# Shaping a nanobody against the UPF0102 protein DEP13_01820

The target is DEP13_01820, a UPF0102 protein from Gammaproteobacteria, possibly just one domain of it. The site spans a helical stretch, neighbouring strands and their loops. The binder is a nanobody of 119 residues, with binding loops CDR1, CDR2 and CDR3.

Target sequence: MLKAQLGKLAEREATRYLESQGLRMFVSNFSCKFGEIDLIMTANAQTLVFVEVRSRCEQVYGSALDTVTAGKQAKLKRTAELFLLARPRYQHFNCRFDVVGIQTNSKHPERITWIRNAV

Starting nanobody: EVQLVESGGGLVQPGGSLRLSCAASGFDLSRSAMSWVRQAPGKGLEWVSYITLFDVLTNYADSVKGRFTISRDNSKNTLYLQMNSLRAEDTASYYCARGGSNIEYLSVWGQGTLVTVSS

The predicted pose of the binder on its target:
């Protein structure tokens, strides 16, 4: 399976999972010249959740899925600011960044990891 | 139950300085855009300044550029407006609110603090 196809499958699975947890899809695959955000979702009243989806083929759990590099964090924050600058109605929303890790080679129940407020 | 409470207003002579505070509760101030807005006696609302989420991007109305500085202290969940070189035309009630420069989309308004600049 091509790498791009694996990435799209992981994003679809992350979307279904997060929706089952009460989030709603708002915008997917938002990009600008500074970076991109895989999923932008809403949670409860007036909260935007910016989601980074990561897929892994190995059964390695723990800190690698728990953190986003400082460089990626800066890009995510800049991209989110540009998203909001274009959308005045949402500028008063509370915002957070989440990470969803999906292990593609595992049937284990714990193969989806959701780290809230990871950035 | 989100709340904003302003303080630090008072009587000051022209050329003087004041520092306004806006204490936030019920939400993380650093995760939303924040604005200061003022209303002179008998006049409409005038947007004064905003600070964006995460990054230190700030913007000011032309009438206050170079004299006012917006900032925040995330450890105290508090927004500030440092006002220097005050003039009689700065006399107003000052409000903090959640959101950017478009007054129509501001939310979570404080009750305001009165600043009087008079000899």
């Amino acid at each position: 399976m091509l790498k791009a196809q694996l990435g799209k499958l992981a994003e679809r699975e992350a979307t279904r999972y997060l929706e089952s947890q009460g989030l709603r899809m708002f915008v997917s695959n938002f990009s600008c010249k500074f970076g991109e955000i895989d999923l932008i979702m809403t949670a409860n009243a007036q909260t935007l959740v910016f989601v980074e989806v990561r897929s892994r083929c190995e059964q390695v759990y723990g800190s690698a899925l728990d953190t986003v590099t400082a460089g990626k964090q800066a890009k995510l924050k800049r991209t989110a600011e540009l998203f909001l600058l274009a959308r005045p109605r949402y500028q008063h929303f509370n915002c957070r960044f989440d990470v969803v890790g999906i292990q593609t080679n595992s049937k284990h129940p714990e193969r989806i990891t959701w780290i809230r407020n990871a950035v | 139950e989100v709340q904003l409470v302003e303080s630090g207003g008072g009587l000051v002579q022209p050329g003087g300085s004041l520092r306004l505070s806006c204490a936030a509760s019920g939400f993380d101030l650093s995760r939303s855009a924040m604005s200061w807005v003022r209303q002179a006696p008998g006049k409409g609302l005038e947007w004064v300044s905003y600070i964006t989420l995460f990054d230190v991007l700030t913007n000011y109305a032309d009438s206050v550029k170079g004299r006012f500085t917006i900032s925040r202290d995330n450890s105290k969940n508090t927004l500030y407006l440092q006002m220097n070189s005050l003039r009689a035309e700065d006399t107003a009630s000052y409000y903090c609110a959640r959101g950017g420069s478009n007054i129509e989309y501001l939310s979570v308004w404080g009750q305001g603090t009165l600043v009087t600049v008079s000899s």

Numbering runs sequentially along each chain and follows no antibody scheme. Every structure and outcome here is computed, not measured. Each round makes one or more swaps in the best design so far and is compared with it.

## The CDR3 and CDR1 contacts

How does p.Tyr105Asp stack up against the starting nanobody?

Result: Behind it in predicted binding. The binder's Tyr105, in CDR3, rests against target Pro88 and Arg89. With aspartate, the complex cannot be modelled reliably. A negative charge could suit Arg89, but apparently does not make up for a broad aromatic ring.

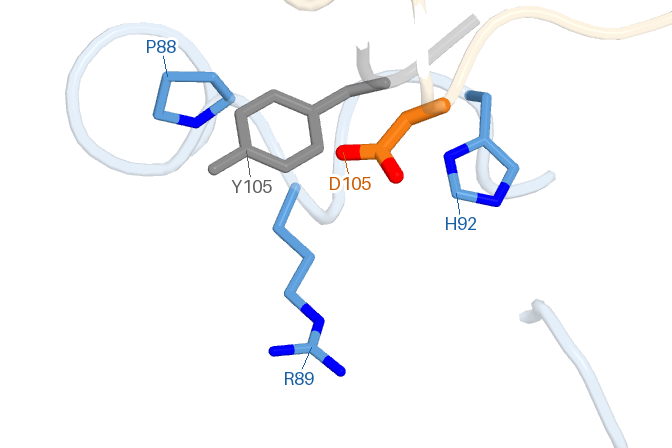
The p.Tyr105Asp swap beside target Pro88, Arg89 and His92, with the old side chain gray, the new one orange and target residues blue. Only one of the repeated predictions is pictured each time, with dashes for its possible hydrogen bonds; the discussion ignores those that don't recur across predictions.

Would p.Arg31Leu be a gain or a loss for binding?

Result: A predicted loss. The binder's Arg31, in CDR1, lies against target Cys95 and pairs with it backbone to backbone. It also hydrogen-bonds to target Asn117 and the backbone of Val119. Leucine has no polar tip, which may be why its variant finds no dependable placement.

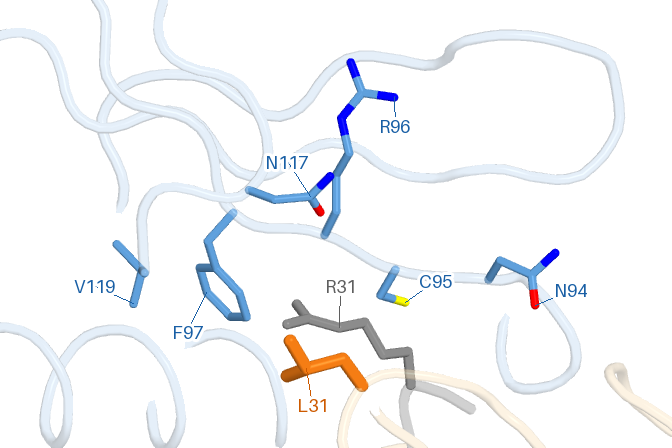
The p.Arg31Leu swap near target Cys95, Asn117 and Val119.

How does p.Tyr105Leu affect this binder?

Result: It probably underperforms the best design so far. Leucine offers a hydrophobic surface in place of the ring on target Pro88 and Arg89, yet the binding geometry becomes uncertain. A flat face may matter here more than greasiness alone.

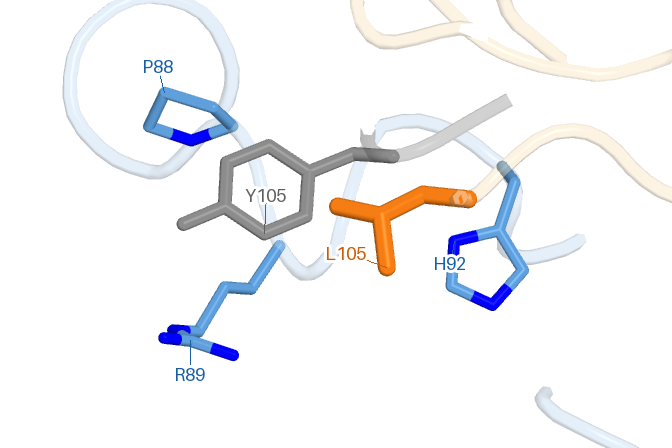
The p.Tyr105Leu swap beside target Pro88 and Arg89.

What is the expected binding consequence of p.Arg31Met?

Result: Decline. Methionine is long and flexible like arginine, but cannot donate side-chain hydrogen bonds toward target Asn117 or Val119. No convincing complex emerges, suggesting that length is not enough.

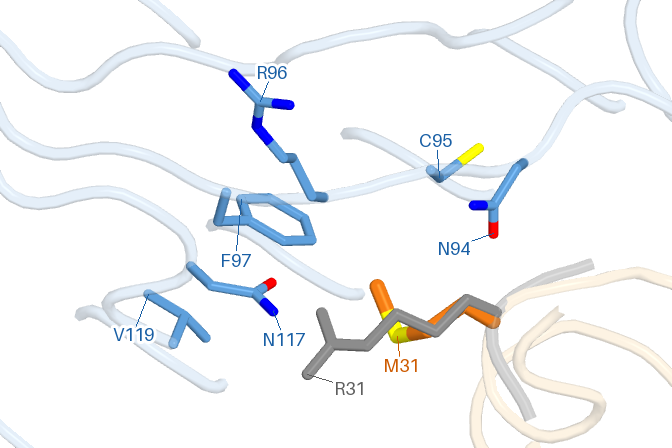
The p.Arg31Met variant laid onto the earlier design's pose, near target Cys95, Asn117 and Val119.

Should p.Arg98Trp be considered a gain-of-binding variant?

Result: No, it is predicted to lose binding. The binder's Arg98, in CDR3, leans on target His92 and hydrogen-bonds to its backbone and to Gln46. Tryptophan leaves the docking unresolved, perhaps because its rigid bulk fits this polar loop region poorly.

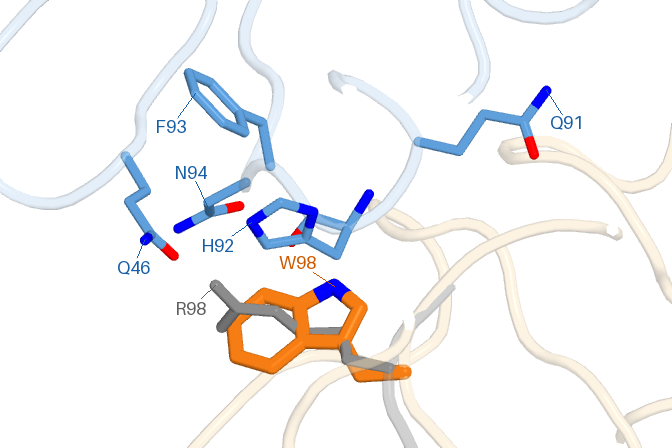
The p.Arg98Trp swap near target Gln46 and His92.

How does p.Arg31Pro stack up against the best design so far?

Result: Behind it, by prediction, and with no trustworthy arrangement on the target. Like leucine and methionine, proline lacks arginine's polar tip. It also has no backbone NH, which could disturb the pairing with target Cys95.

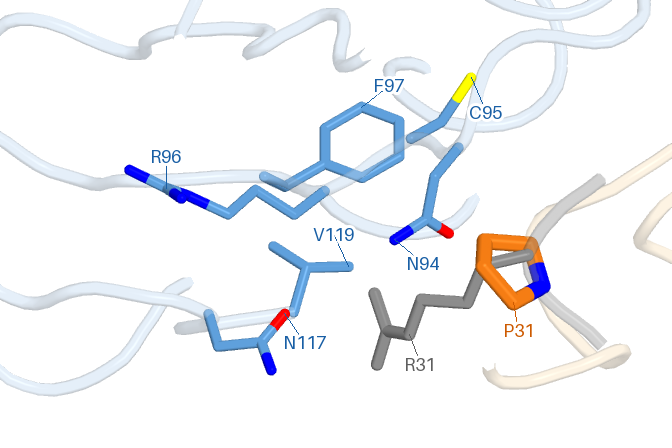
The p.Arg31Pro variant laid onto the earlier design's pose, near target Cys95 and Asn117.

Would p.Gly99Pro be a gain or a loss?

Result: A loss in predicted binding. The binder's Gly99 only grazes target Gln91 and His92, so contacts hardly explain why the variant's position is uncertain. Proline may forbid a backbone shape that CDR3 needs.

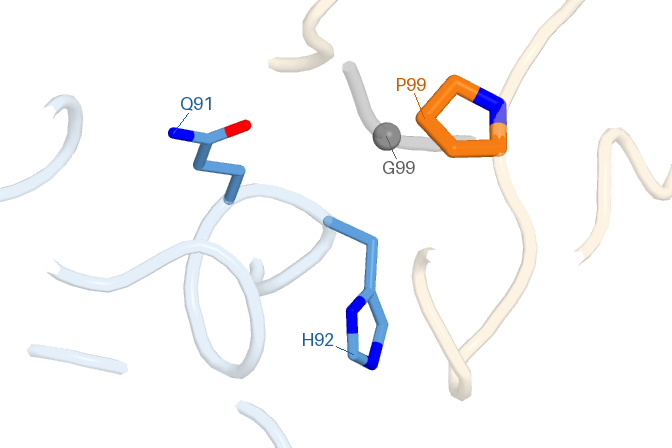
The p.Gly99Pro swap near target Gln91 and His92.

## CDR2, CDR3 and the target's helical face

How does p.Asp55Leu affect this binder?

Result: It is predicted to outperform the best design so far by a wide margin, and is carried forward. The binder's Asp55, in CDR2, has no lasting contact. Leu55 settles against target Lys77, Arg78 and Glu81, and forms a backbone hydrogen bond to Glu81. Next door, the binder's Phe54 gains packing on target Phe50 and Ala80, plus its own backbone bond to Glu81.

These charged target residues have hydrocarbon stems, which plausibly give leucine a place to rest. Removing a negative charge near Glu81 may also help.

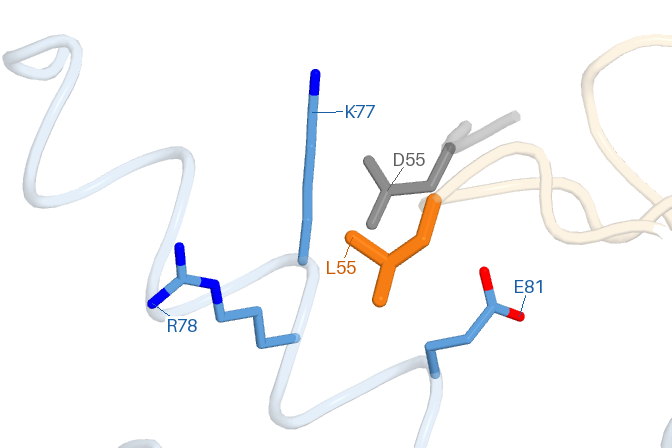
The p.Asp55Leu swap beside target Lys77, Arg78 and Glu81.

What is the expected binding consequence of p.Leu53Val + p.Arg98Thr + p.Gly100Phe?

Result: None, to a close approximation, so the swaps are set aside. In CDR2, Val53 keeps leucine's contact with target Cys95 and adds a backbone hydrogen bond to Glu81. In CDR3, Thr98 touches target His92 but gives up arginine's hydrogen bonds, while Phe100 packs against target Leu85 and Gln91, where glycine only skimmed Gln91. The binder's Ser101 gains a bond to Gln91, and its Ser107 loses one to His92. Gains and losses may cancel.

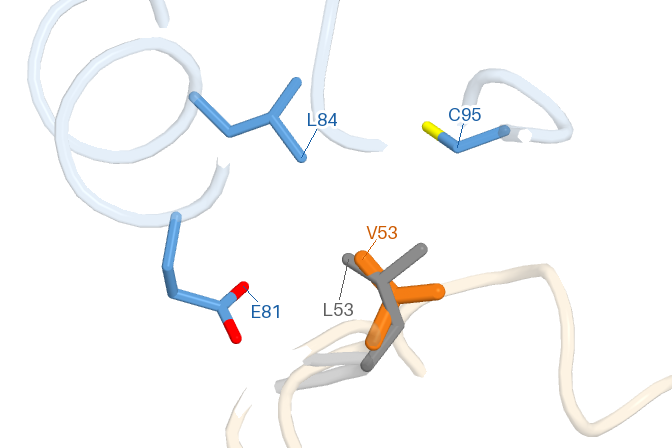
The p.Leu53Val swap near target Glu81, Leu84 and Cys95.

Should p.Tyr105Arg be considered a gain-of-binding variant?

Result: No, it is predicted to lose binding heavily. The ring on target Pro88 and Arg89 is gone, and no reliable complex appears. Repulsion from Arg89 could contribute, but acidic, aliphatic and basic replacements all fall short, pointing to tyrosine's ring as the common need.

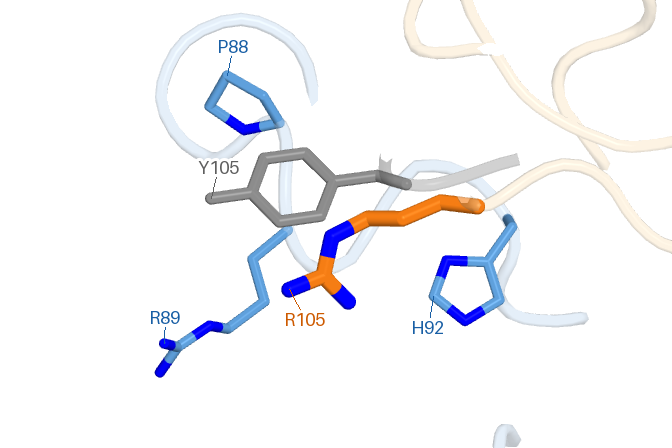
The p.Tyr105Arg swap beside target Pro88 and Arg89.

How does p.Thr52Arg stack up against the best design so far?

Result: Far behind it in predicted binding. The binder's Thr52, in CDR2, touches and hydrogen-bonds to target Glu81. Arginine could in principle form a salt bridge, yet the variant has no clear docking position. The space may suit only a compact side chain.

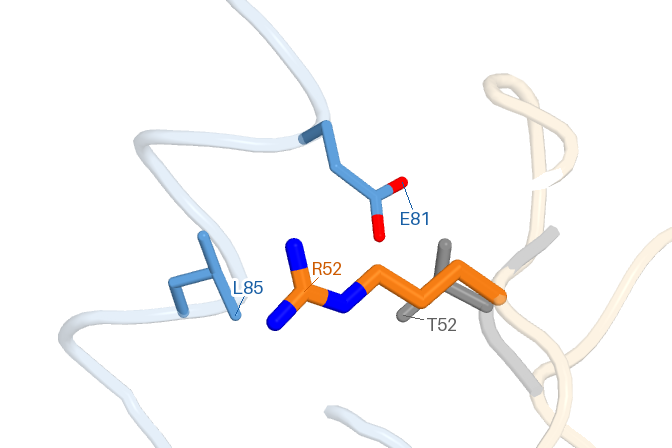
The p.Thr52Arg swap near target Glu81 and Leu85.

Would p.Leu53Val alone be a gain or a loss?

Result: A predicted gain, and it is kept. Leucine and valine both lie against target Cys95, so contacts do not explain the difference. The smaller residue may let CDR2 sit more comfortably. The result also suggests that the two CDR3 swaps tried with it earlier together offset its benefit.

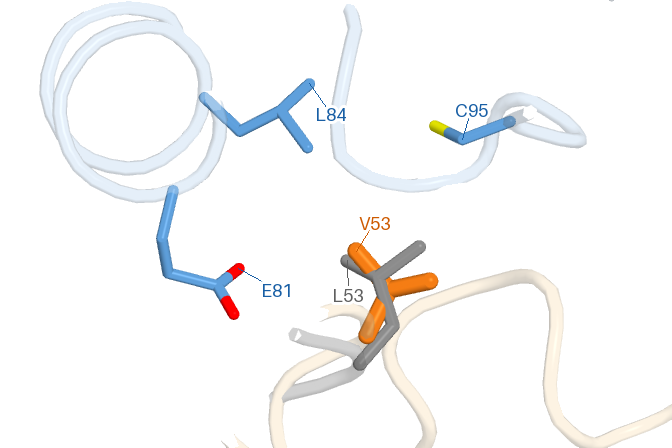
The p.Leu53Val swap beside target Glu81, Leu84 and Cys95.

## Across the three binding loops

How does p.Leu29Ile + p.Met34Ser + p.Asn102Glu affect this binder?

Result: It probably outperforms the best design so far, and all three swaps are carried forward. Binder positions 29 and 34, in CDR1, make no persistent target contact before or after. In CDR3, Glu102 packs against target Pro88, which asparagine only brushed. Its longer reach may help, as may changes within CDR1, but no swap can be credited alone.

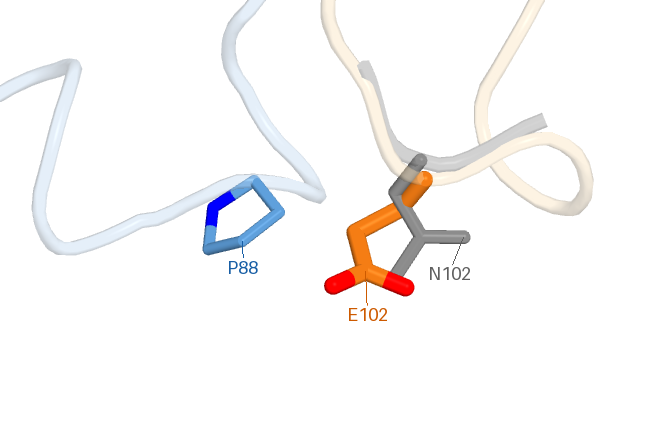
The p.Asn102Glu swap beside target Pro88.

What is the expected binding consequence of p.Ser32Gly + p.Val53Tyr + p.Leu57Arg?

Result: Decline, and a steep one. In CDR1, Gly32 still skims target Gln91 and Phe93, but no longer His92. In CDR2, Tyr53 presses on target Leu84 and Cys95, whereas valine by now only grazes Glu81 and Leu84. Arg57 keeps a faint contact with target Glu81 and loses one with Leu85.

Meanwhile, the binder's Phe54 loses its backbone bond to Glu81, and Leu55 leaves target Lys77. The larger side chains may displace CDR2, though neither is tested alone.

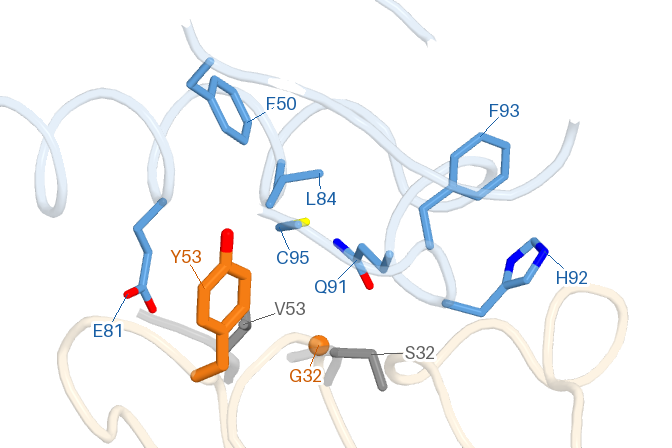
The p.Val53Tyr and p.Ser32Gly swaps near target Leu84, Gln91, Phe93 and Cys95.

Should p.Leu55Asn be considered a gain-of-binding variant?

Result: No, it loses binding in the prediction. Asparagine trades leucine's hold on target Lys77, Arg78 and Glu81 for a glancing touch on Glu81. The binder's Phe54 also slips off target Phe50, Leu84 and Cys95. New contacts from binder Ser32 to target His92 and binder Val56 to Glu81 do not compensate. Since neutral asparagine and charged aspartate both trail leucine, hydrophobic packing seems to be what counts.

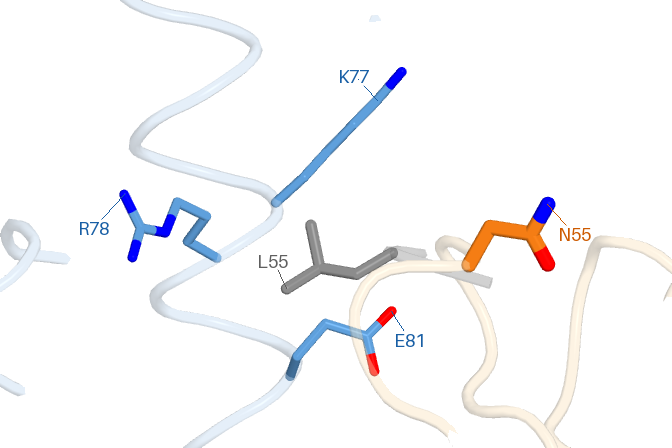
The p.Leu55Asn swap beside target Lys77, Arg78 and Glu81.

How does p.Arg31Ser + p.Leu57Val + p.Arg98His stack up against the best design so far?

Result: Far behind it in predicted binding, with no credible placement. The swaps remove both the arginine bonded to target Cys95 and Asn117 and the one bonded to the His92 backbone. Leu57 has only slight contact with target Glu81 and Leu85. Earlier rounds make the loss of Arg31 a likely contributor, but the effects cannot be separated.

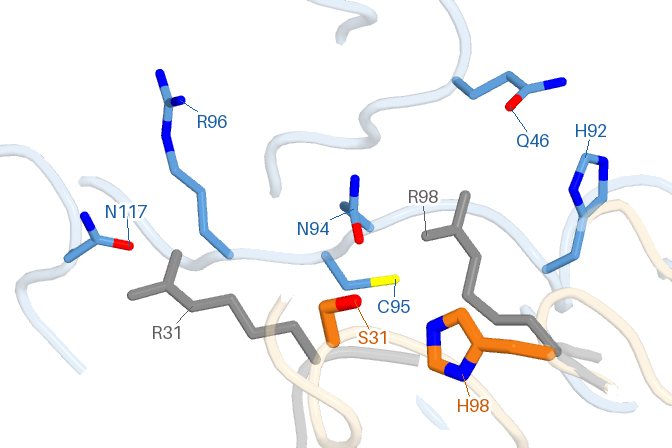
The p.Arg31Ser and p.Arg98His swaps, with the variant laid onto the earlier design's pose, near target His92, Cys95 and Asn117.

Would p.Val56Gly be a gain or a loss?

Result: Neither, by prediction, and it is not kept. Valine and glycine at this CDR2 position both just brush target Glu81, so the side chain seems to add little. The binder's Arg31 loses its hydrogen bond to target Asn117 without evident cost, so that bond alone may not explain arginine's value.

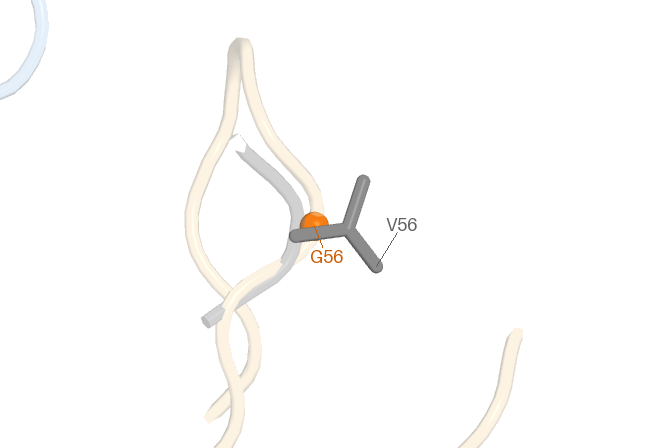
The p.Val56Gly swap, with no target residue close enough to be drawn.

How does p.Ser32Gly alone affect this binder?

Result: It probably matches the best design so far, which stays unchanged. Light contacts with target Gln91 and Phe93 persist, while the one with His92 disappears. The earlier steep decline involving this swap therefore probably owes more to p.Val53Tyr, p.Leu57Arg or both.

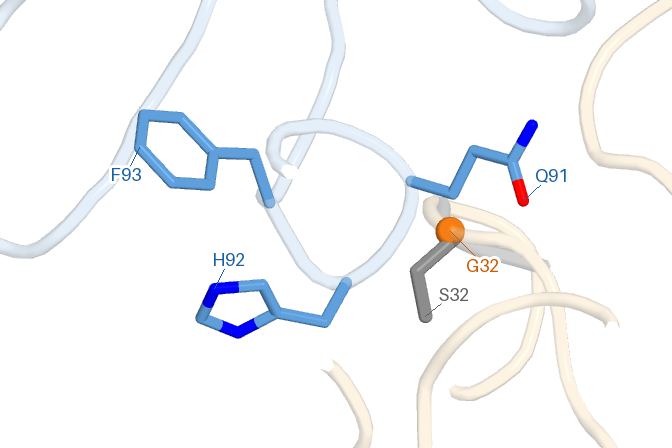
The p.Ser32Gly swap near target Gln91, His92 and Phe93.

## The whole interface

The best design overall carries p.Leu29Ile + p.Met34Ser + p.Leu53Val + p.Asp55Leu + p.Asn102Glu. It is predicted to bind far better than the starting nanobody, and its interface is modelled with confidence.

Final nanobody: EVQLVESGGGLVQPGGSLRLSCAASGFDISRSASSWVRQAPGKGLEWVSYITVFLVLTNYADSVKGRFTISRDNSKNTLYLQMNSLRAEDTASYYCARGGSEIEYLSVWGQGTLVTVSS

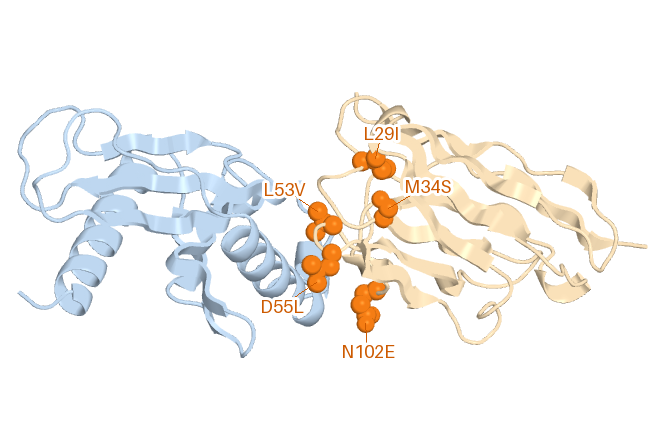
The whole final complex, with the target pale blue, the binder pale orange and side chains that differ from the start as orange spheres.

The predictions favor a closely fitted CDR2. The binder's Phe54 lies among target Phe50, Ala80, Leu84, Cys95 and Phe97, and hydrophobic Leu55 covers Lys77, Arg78 and Glu81. Both make backbone bonds to Glu81, which also hydrogen-bonds to the compact Thr52. Valine is preferred to leucine at binder position 53.

In CDR1, they favor Arg31, paired with the target's Cys95 backbone and reaching Asn117, while Ala33 pairs with the Gln91 backbone. In CDR3, they favor aromatic Tyr105 over target Pro88 and Arg89, with Glu102 also against Pro88 and polar Arg98 and Ser107 bonding to His92.

Binder positions 32 and 56 each tolerate glycine. The predictions weigh against small polar residues at 55, arginine at 52, tryptophan at 98, proline at 99, and giving up Arg31's long polar side chain or Tyr105's ring.